Biochemist: The target is an SHSP domain-containing protein from Hadarchaeum, and the binder is a nanobody, each numbered sequentially along its chain.

Target sequence: MVKLPMVAPEICAHYHSGQRYEIHVKLPMVKKENIELSFSKKGFCIKAPRDDVVFATCYKLELPVDTNRIKTKYYDVEGLLEIIAPLLKPVKTKRIPIE

Starting nanobody: QVQLQESGGGLVQAGGSLRLSCAASGRISDDYLRAWFRQTPGKEREFVAAIYLDFDFPLYADSVKGRLTISRGNAKNTVSLQMNVLKPDDTAVYYCAALKDLQISDYDYWGQGTQVTVSS

In silico complex, binder last:
């Protein structure tokens, strides 16, 4: 059995002010059924085997997320995994008067 | 400079168990993954398992899933690898590491390795 080299995928995480993370993981030519994604409140680990390499990494988030409301979508042509992770405690803002 | 030291290796019969431990000589940022790799002579190092110590979420290689368990050790700054139902194919030098991500770099911390030998 040939053991495949492990490669960290490219990850872009965008924090949407007080609401959620939008995370994009590039997994070119990976089949959707081969993606293993596991989340905790503090971050996630991903493993996604392809014919020639295994994409694998863990990513730590600065703010805790609500793991019960995480949504994902995989765009197989682009090889892009989109993850929407709402904050566990959304930040609320108030207008502060100037005195 | 932080140093990692493995312990708990040895000789064991197939089907047996061993528990490896890895201690760090100083502080390692919570941003580092703590990991185990293994290497047989003539082959490249193979990923075994990784965990962030500040949240309990391990990642395993498929070849070891269900048999090997990475966890926090009992002592501060310690990571453990519980190895059950050992097979001769598990014979290797086991290295602990502290990595920023799973892609190996020159700036990662590595232990010197501990030999695990599984006899048939």
């Amino acid at each position: 059995m040939v053991k495949l080299p492990m490669v960290a995928p490219e990850i872009c995480a965008h924090y949407h002010s007080g609401q959620r993370y939008e995370i994009h993981v590039k997994l070119p030519m990976v089949k959707k059924e081969n993606i293993e994604l596991s989340f905790s409140k503090k971050g996630f680990c991903i493993k996604a085997p392809r014919d020639d390499v295994v994409f694998a990494t863990c990513y730590k988030l600065e703010l805790p997320v609500d793991t019960n409301r995480i949504k994902t979508k995989y765009y197989d042509v682009e090889g892009l995994l989109e993850i929407i992770a709402p904050l566990l405690k959304p930040v609320k803002t108030k207008r502060i008067p100037i005195e | 400079q932080v140093q990692l030291q493995e312990s708990g290796g040895g000789l064991v019969q197939a089907g047996g168990s061993l528990r490896l431990s890895c201690a760090a000589s100083g502080r390692i940022s919570d941003d580092y993954l703590r990991a185990w790799f293994r290497q047989t002579p003539g082959k490249e190092r193979e990923f075994v398992a990784a965990i962030y110590l500040d949240f309990d979420f391990p990642l395993y290689a498929d070849s070891v899933k269900g048999r090997l368990t990475i966890s926090r050790g009992n002592a501060k700054n310690t990571v453990s690898l519980q190895m059950n139902v050992l097979k001769p194919d598990d014979t290797a030098v086991y290295y602990c590491a502290a990595l920023k991500d799973l892609q190996i770099s020159d700036y990662d911390y590595w232990g010197q390795g501990t030999q695990v030998t599984v006899s048939s």

Structural biologist: All structures and effects on binding here are computed predictions, not measurements.

Biochemist: Could D101Q, in the binder's CDR3, weaken the interaction?

Structural biologist: Unlikely; predicted binding stays similar. The replacement removes a negative charge, but neither version settles into a reliable pose, so there are no contacts to compare. The starting design remains the baseline.

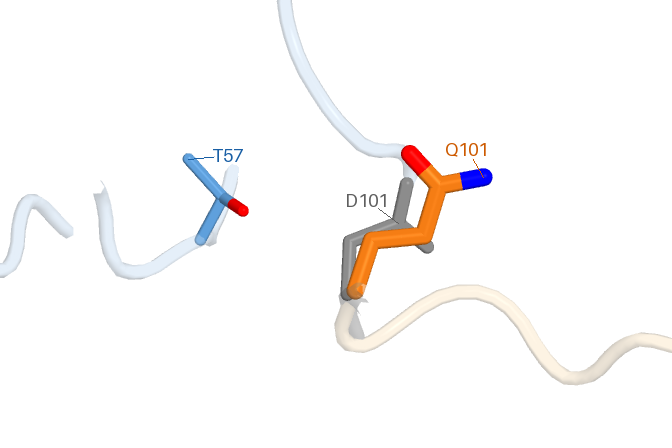
D101Q near target Thr57, with the old side chain in gray, the new one in orange and target residues in blue. Only one of the repeated predictions is pictured each time, with dashes for its possible hydrogen bonds; the text counts only contacts that most of the models share.

Biochemist: How should L59R in CDR2 with L102V in CDR3 rank against the baseline?

Structural biologist: Below it, by prediction. One leucine becomes charged and the other shrinks. The placement stays uncertain, so contacts cannot explain the drop, and both leucines stay.

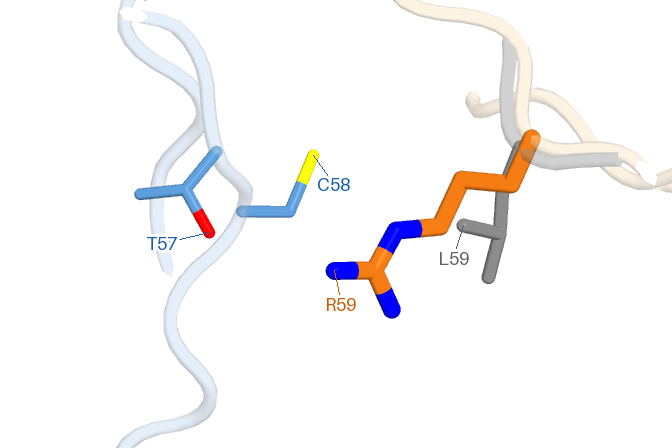
L59R near target Thr57 and Cys58, with the old binder laid onto the new pose.

Biochemist: Would a candidate with Q103R, in CDR3, lose grip?

Structural biologist: No, its modelled grip is about the same. The added positive charge brings no dependable docking, and the baseline stands.

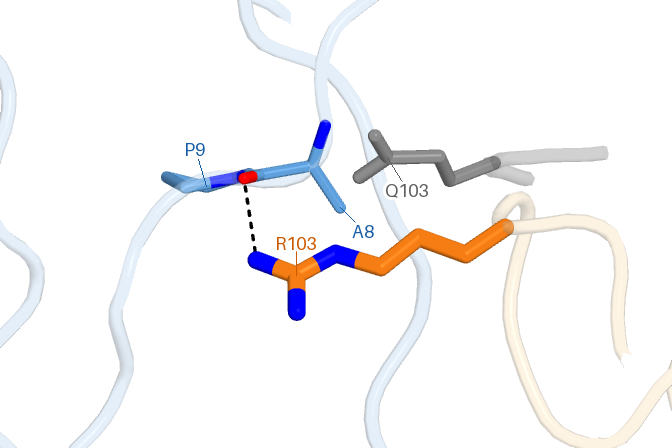
Q103R near target Ala8 and Pro9.

Biochemist: Could L102Y weaken the interaction?

Structural biologist: Yes, it is predicted to. Tyrosine brings a ring and a hydroxyl to CDR3, but with the pose still unresolved I cannot say why that hurts. We keep leucine.

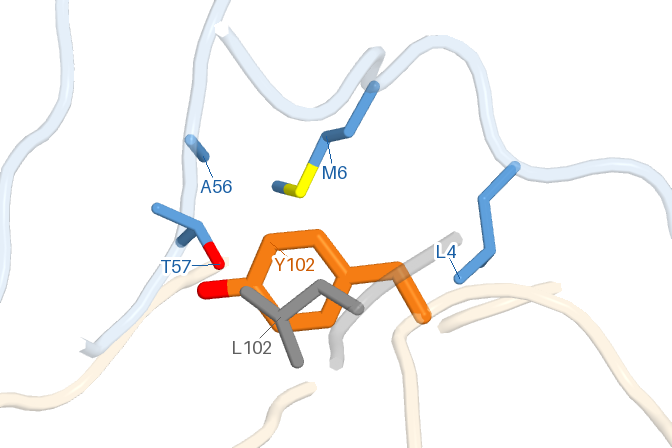
L102Y near target Leu4, Met6, Ala56 and Thr57.

Biochemist: Where should L33F, in CDR1, rank?

Structural biologist: Above the baseline in predicted binding. With leucine the binder has no clear placement; now it docks, with Phe33 against target Thr57 and Cys58. The broad, flat ring probably covers that stretch of strand better. This lone replacement gives us a new baseline.

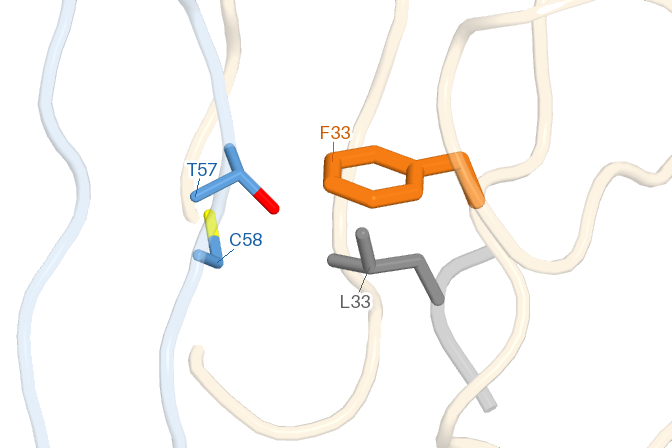
L33F beside target Thr57 and Cys58.

Biochemist: Would F33A, Y52G and L102G, one in each CDR, cost it grip?

Structural biologist: Yes, the predicted grip loosens greatly. In the baseline, Phe33 touches target Thr57 and Cys58, Tyr52 also meets Cys58, and Leu102 lies against target Met6 and Ala56. Stripping all three side chains leaves no trustworthy pose. The lost nonpolar surface is a likely cause, though I cannot apportion it. The baseline stays.

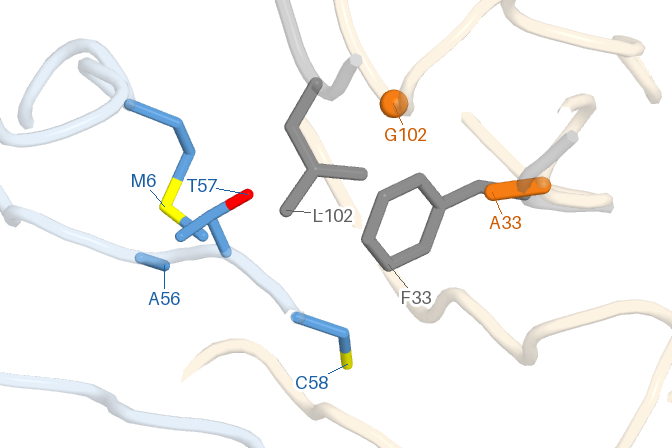
L102G and F33A near target Met6, Ala56, Thr57 and Cys58, with the variant laid onto the earlier pose.

Biochemist: Could F57W in CDR2, with L99M and Y107D in CDR3, weaken the interaction?

Structural biologist: Unlikely; the prediction is stronger binding. Phe57 touches target Ser38 and Cys45, whereas the larger Trp57 spans Cys45, Ile46, Lys47 and Cys58. Binder Leu59 also reaches target Lys47, and binder Asp62 no longer sits near the like-charged target Glu36, although Leu102 loses target Ala56.

Positions 99 and 107 make no consistent target contact before or after. That makes tryptophan the plausible contributor, but it is not isolated, and all three enter the baseline.

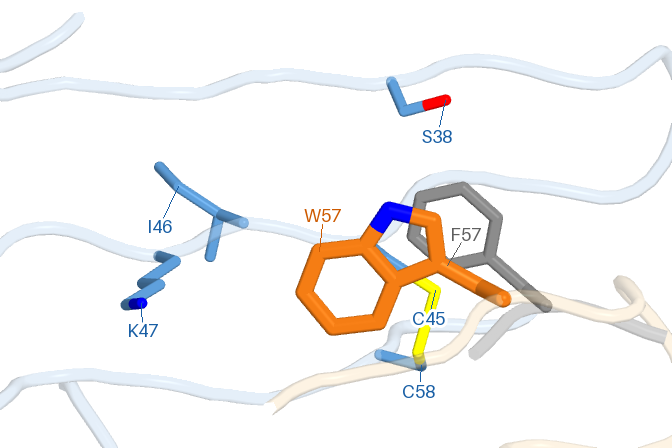
F57W among target Ser38, Cys45, Ile46, Lys47 and Cys58.

Biochemist: How should F55I in CDR2 with Q103Y in CDR3 rank?

Structural biologist: Far below the baseline, as modelled. Binder Phe55 lies across target Lys42 through Cys45 and Cys58 through Lys60. Gln103 touches target Val7 and hydrogen-bonds to the backbone of Ala8. After both replacements, the docking becomes uncertain. Branched isoleucine may be a poor substitute for a ring bridging two strands, but tyrosine could contribute too. Neither is kept.

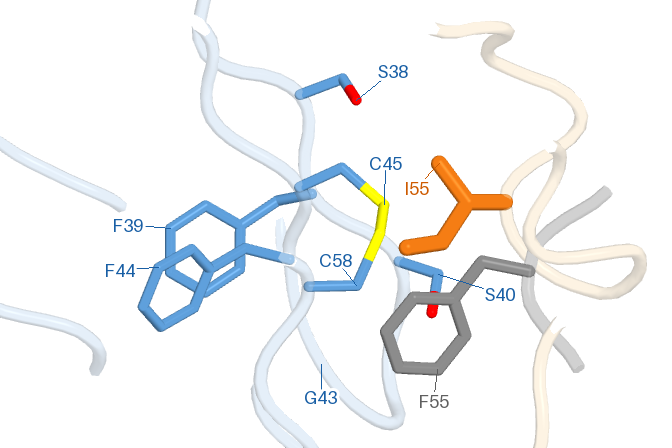
F55I among target Ser38, Phe39, Ser40, Gly43, Phe44, Cys45 and Cys58.

Biochemist: Would D30S in CDR1, P58T in CDR2 and Q103R together loosen the grip?

Structural biologist: No, it is expected to tighten. Asp30 has no stable partner, while the small, polar Ser30 hydrogen-bonds to target Lys60. Binder position 58 stays off the target. Arg103 only grazes target Met6 and Val7, giving up glutamine's bond to Ala8. Binder Asp62 loses a salt bridge to target Lys47, and binder Lys65 comes near that same positive charge.

Apart from the serine's bond, the contacts hardly explain the gain. All three replacements are carried forward.

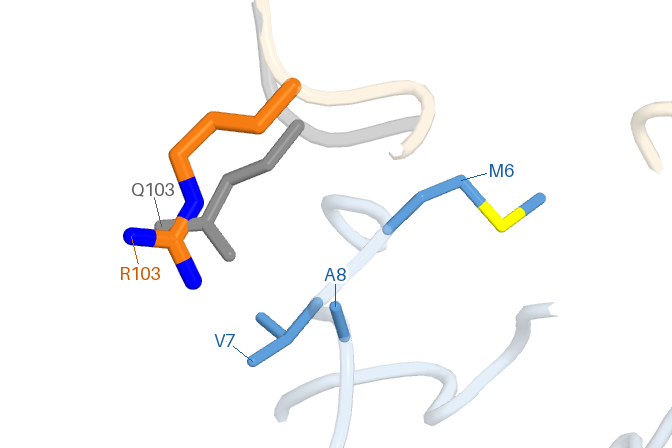
Q103R beside target Met6, Val7 and Ala8.

Biochemist: Could L102F and I104P, both in CDR3, weaken the interaction?

Structural biologist: Unlikely; they should strengthen it in the prediction. Leu102 touches only target Met6, while Phe102 covers Met6, Val7 and Ala56, a nonpolar patch joining loop and strand. Binder Arg103 now hydrogen-bonds to the backbone of target Ala8. Position 104 makes no lasting contact either way, though proline may stiffen the loop.

The pair joins the baseline with shared credit. Tyrosine at 102 fares worse in the starting design, so a ring there is no guarantee.

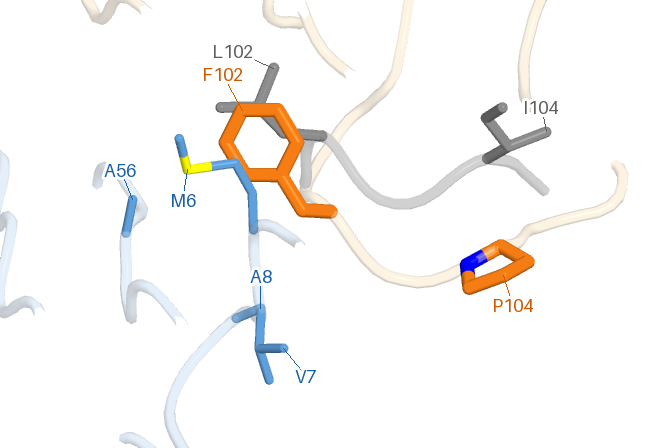
L102F and I104P near target Met6, Val7, Ala8 and Ala56.

Biochemist: Where should F55I and W57V in CDR2, plus R103L, rank?

Structural biologist: Far lower in predicted binding. The pose shifts. Ile55 gains a backbone hydrogen bond with target Ser40 but lacks phenylalanine's contacts with Cys45 and Cys58. Val57 meets target Ser38, Ser40, Phe44 and Cys45, abandoning Ile46, Lys47 and Cys58. Leu103 just brushes target Met6, without the Ala8 bond.

Binder Phe33 also leaves target Thr57 and Cys58, and binder Asp62 approaches the like-charged target Glu36. New contacts from binder Leu59 and Tyr60 apparently cannot compensate for dismantling the aromatic cluster. The baseline holds.

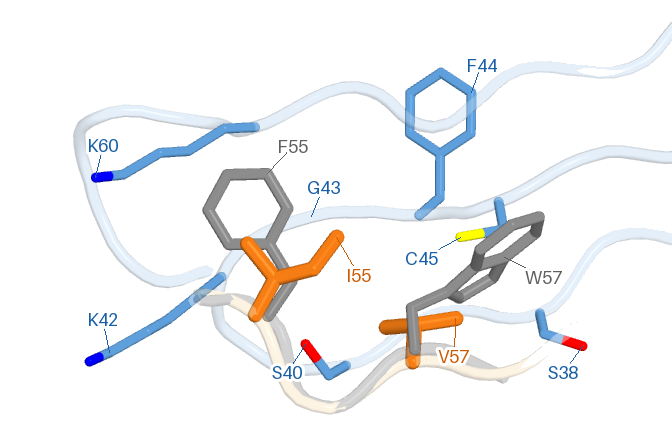
F55I and W57V near target Ser38, Ser40, Lys42 through Cys45 and Lys60, with the old binder laid onto the new pose.

Biochemist: Would F102L with R103I lose grip?

Structural biologist: Yes, much of its modelled grip. Leu102 only skims target Met6, where phenylalanine covers Met6, Val7 and Ala56. Ile103 rests on target Val7 and Ala8, but the backbone hydrogen bond is gone, and its side chain has no donor to offer. Either loss could matter, and we keep the baseline.

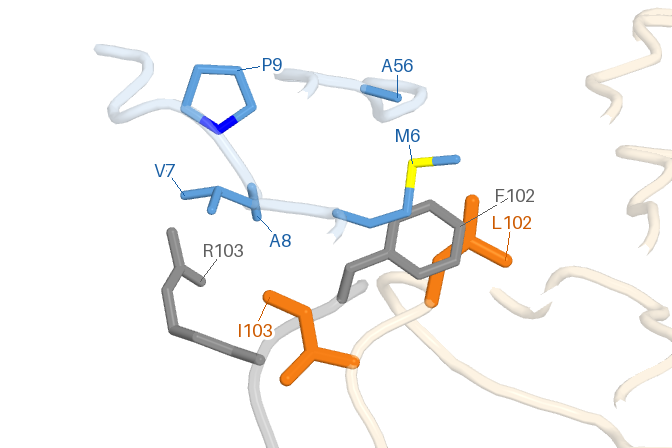
R103I and F102L near target Met6 through Pro9 and Ala56.

Biochemist: Could D31F and F33V, in CDR1, weaken the interaction?

Structural biologist: Yes, the predicted weakening is large. Asp31 lightly touches target Lys60, while Phe31 finds no regular partner. Val33 no longer reaches target Thr57 and Cys58. Binder Phe102 moves onto those two and leaves Met6, and binder Asp101 and Arg103 both lose target Ala8, although binder Tyr32 gains a hydrogen bond to Lys60.

My inference is that CDR3 fills the gap left at 33 at the expense of its own site. Neither replacement is kept.

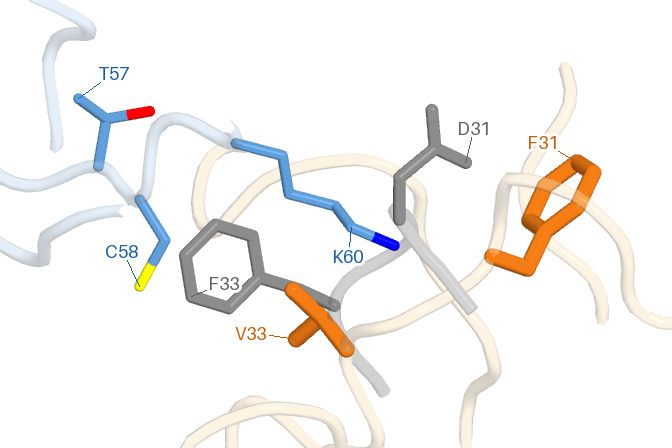
F33V and D31F near target Thr57, Cys58 and Lys60.

Biochemist: How should W57R alone rank?

Structural biologist: Far below the baseline, by prediction. Trp57 lies against target Cys45, Ile46, Lys47 and Cys58; with arginine, no convincing pose remains. A flexible, charged chain probably cannot replace that broad ring, especially beside the positive Lys47. This isolates position 57 as important, and tryptophan stays.

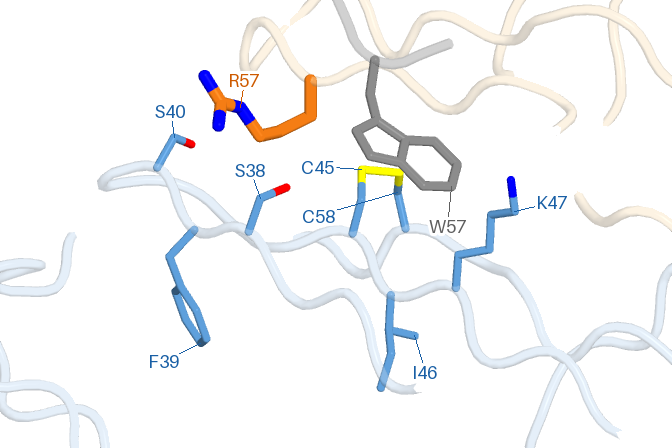
W57R near target Ser38 through Ser40, Cys45 through Lys47 and Cys58.

Biochemist: Would Y52V, F55Y and W57F, all in CDR2, cost it grip?

Structural biologist: Yes, the computed grip loosens sharply, and the docking is no longer reliable. All three original rings touch target Cys58. Here one is removed, one gains a hydroxyl and one shrinks. Phe57 supports a pose in an earlier baseline, so it is unlikely to be the whole explanation. The baseline is unchanged.

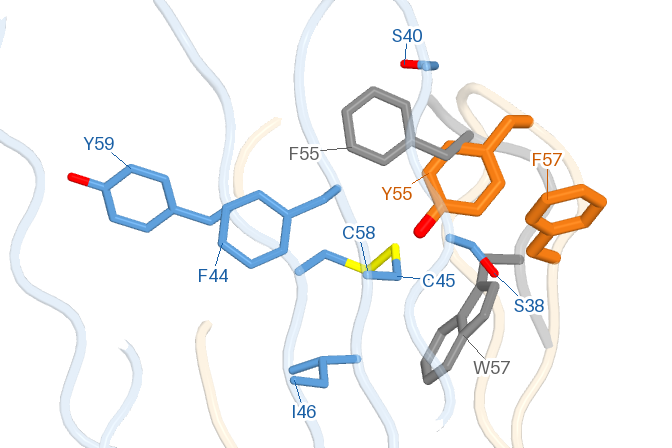
F55Y and W57F near target Ser38, Ser40, Phe44 through Ile46, Cys58 and Tyr59, with the variant laid onto the earlier pose.

Biochemist: Could Y52R and D54R, also in CDR2, weaken the interaction?

Structural biologist: Yes, severely, in the prediction. Binder Tyr52 rests on target Cys58, and binder Asp54 forms a salt bridge with target Lys60. With two arginines, the binder has no clear placement. Reversing a charge beside lysine plausibly turns attraction into repulsion, though the lost ring may matter as much. Both are dropped.

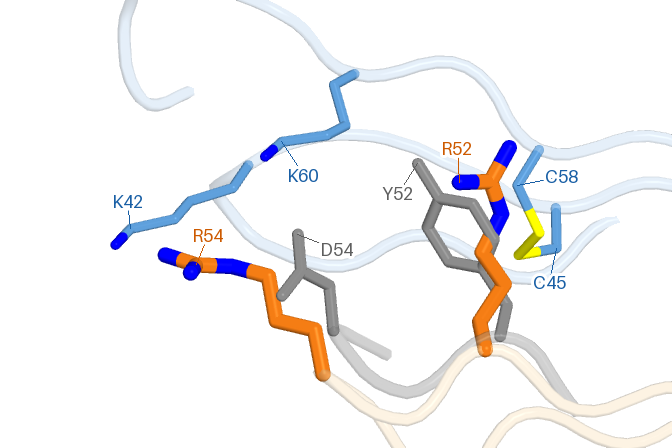
Y52R and D54R near target Lys42, Cys45, Cys58 and Lys60, with the variant laid onto the earlier pose.

Biochemist: Where should F55W rank?

Structural biologist: Below the baseline in predicted binding. Trp55 keeps phenylalanine's partners and adds packing and a hydrogen bond with target Ser40. Yet binder Phe102 loses target Ala56, and Arg103 loses its bond to target Ala8. The larger ring may nudge the binder enough to disturb CDR3, so a local gain can cost contacts elsewhere. Phenylalanine stays.

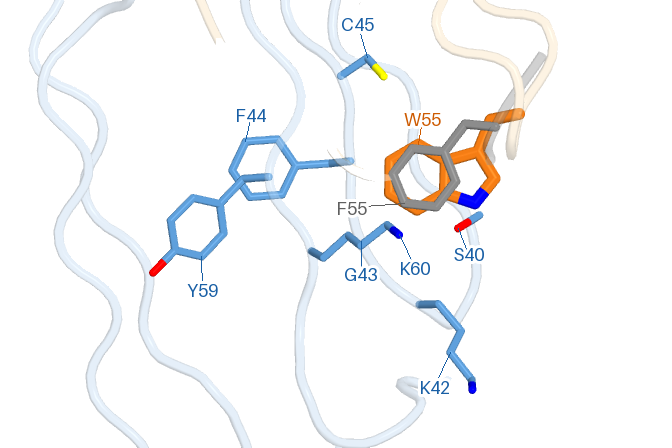
F55W among target Ser40, Lys42 through Cys45, Tyr59 and Lys60.

Biochemist: Would F33Y, F102L and R103M together lose grip?

Structural biologist: Yes, the expected loss is large. Tyr33 keeps target Cys58 and hydrogen-bonds to its backbone, but loses Thr57. Leu102 retains only target Met6, and Met103 touches target Val7 without the Ala8 bond. Binder Trp57 also loses target Ile46 and Lys47, and Asp101 leaves Ala8. One new hydrogen bond seems a poor trade for so much packing, and the baseline stands.

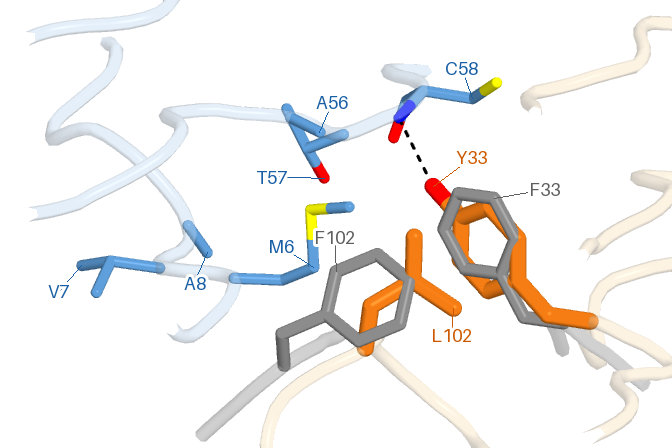
F102L and F33Y near target Met6 through Ala8 and Ala56 through Cys58.

Biochemist: Which design is best overall?

Structural biologist: The one carrying D30S, L33F, F57W, P58T, L99M, L102F, Q103R, I104P and Y107D. Its predicted binding is far better than the starting design's, and its interface is modelled with confidence.

Final nanobody: QVQLQESGGGLVQAGGSLRLSCAASGRISSDYFRAWFRQTPGKEREFVAAIYLDFDWTLYADSVKGRLTISRGNAKNTVSLQMNVLKPDDTAVYYCAAMKDFRPSDDDYWGQGTQVTVSS

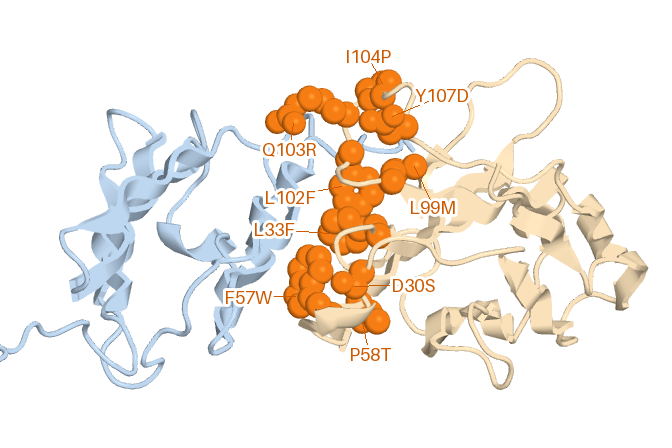
The whole final complex, with the target in pale blue, the binder in pale orange and side chains that differ from the start as orange spheres.

Biochemist: What does this target want from a binder?

Structural biologist: The predictions favor a cluster of aromatic side chains on the target's strands around Cys45 and Cys58: binder Phe33, Tyr52, Phe55 and Trp57. Single replacements support 33, 55 and 57, while the evidence for 52 comes only from combinations. Size matters, with phenylalanine preferred to tryptophan at 55.

A second patch, around target Met6, Val7 and Ala56, appears to suit binder Phe102, alongside Pro104 and with Arg103 bonding to the backbone of target Ala8. Binder Phe47 and Leu59 add nonpolar cover on target Met6. At the edges, acidic binder residues meet target lysines, Asp54 with Lys60 and framework Glu46 with Lys3, though neither pair is tested alone.

The predictions argue against shrinking these rings to small or branched side chains, against arginine in the CDR2 cluster near the target's lysines, and against gaining a hydrogen bond at the expense of contacts on either patch.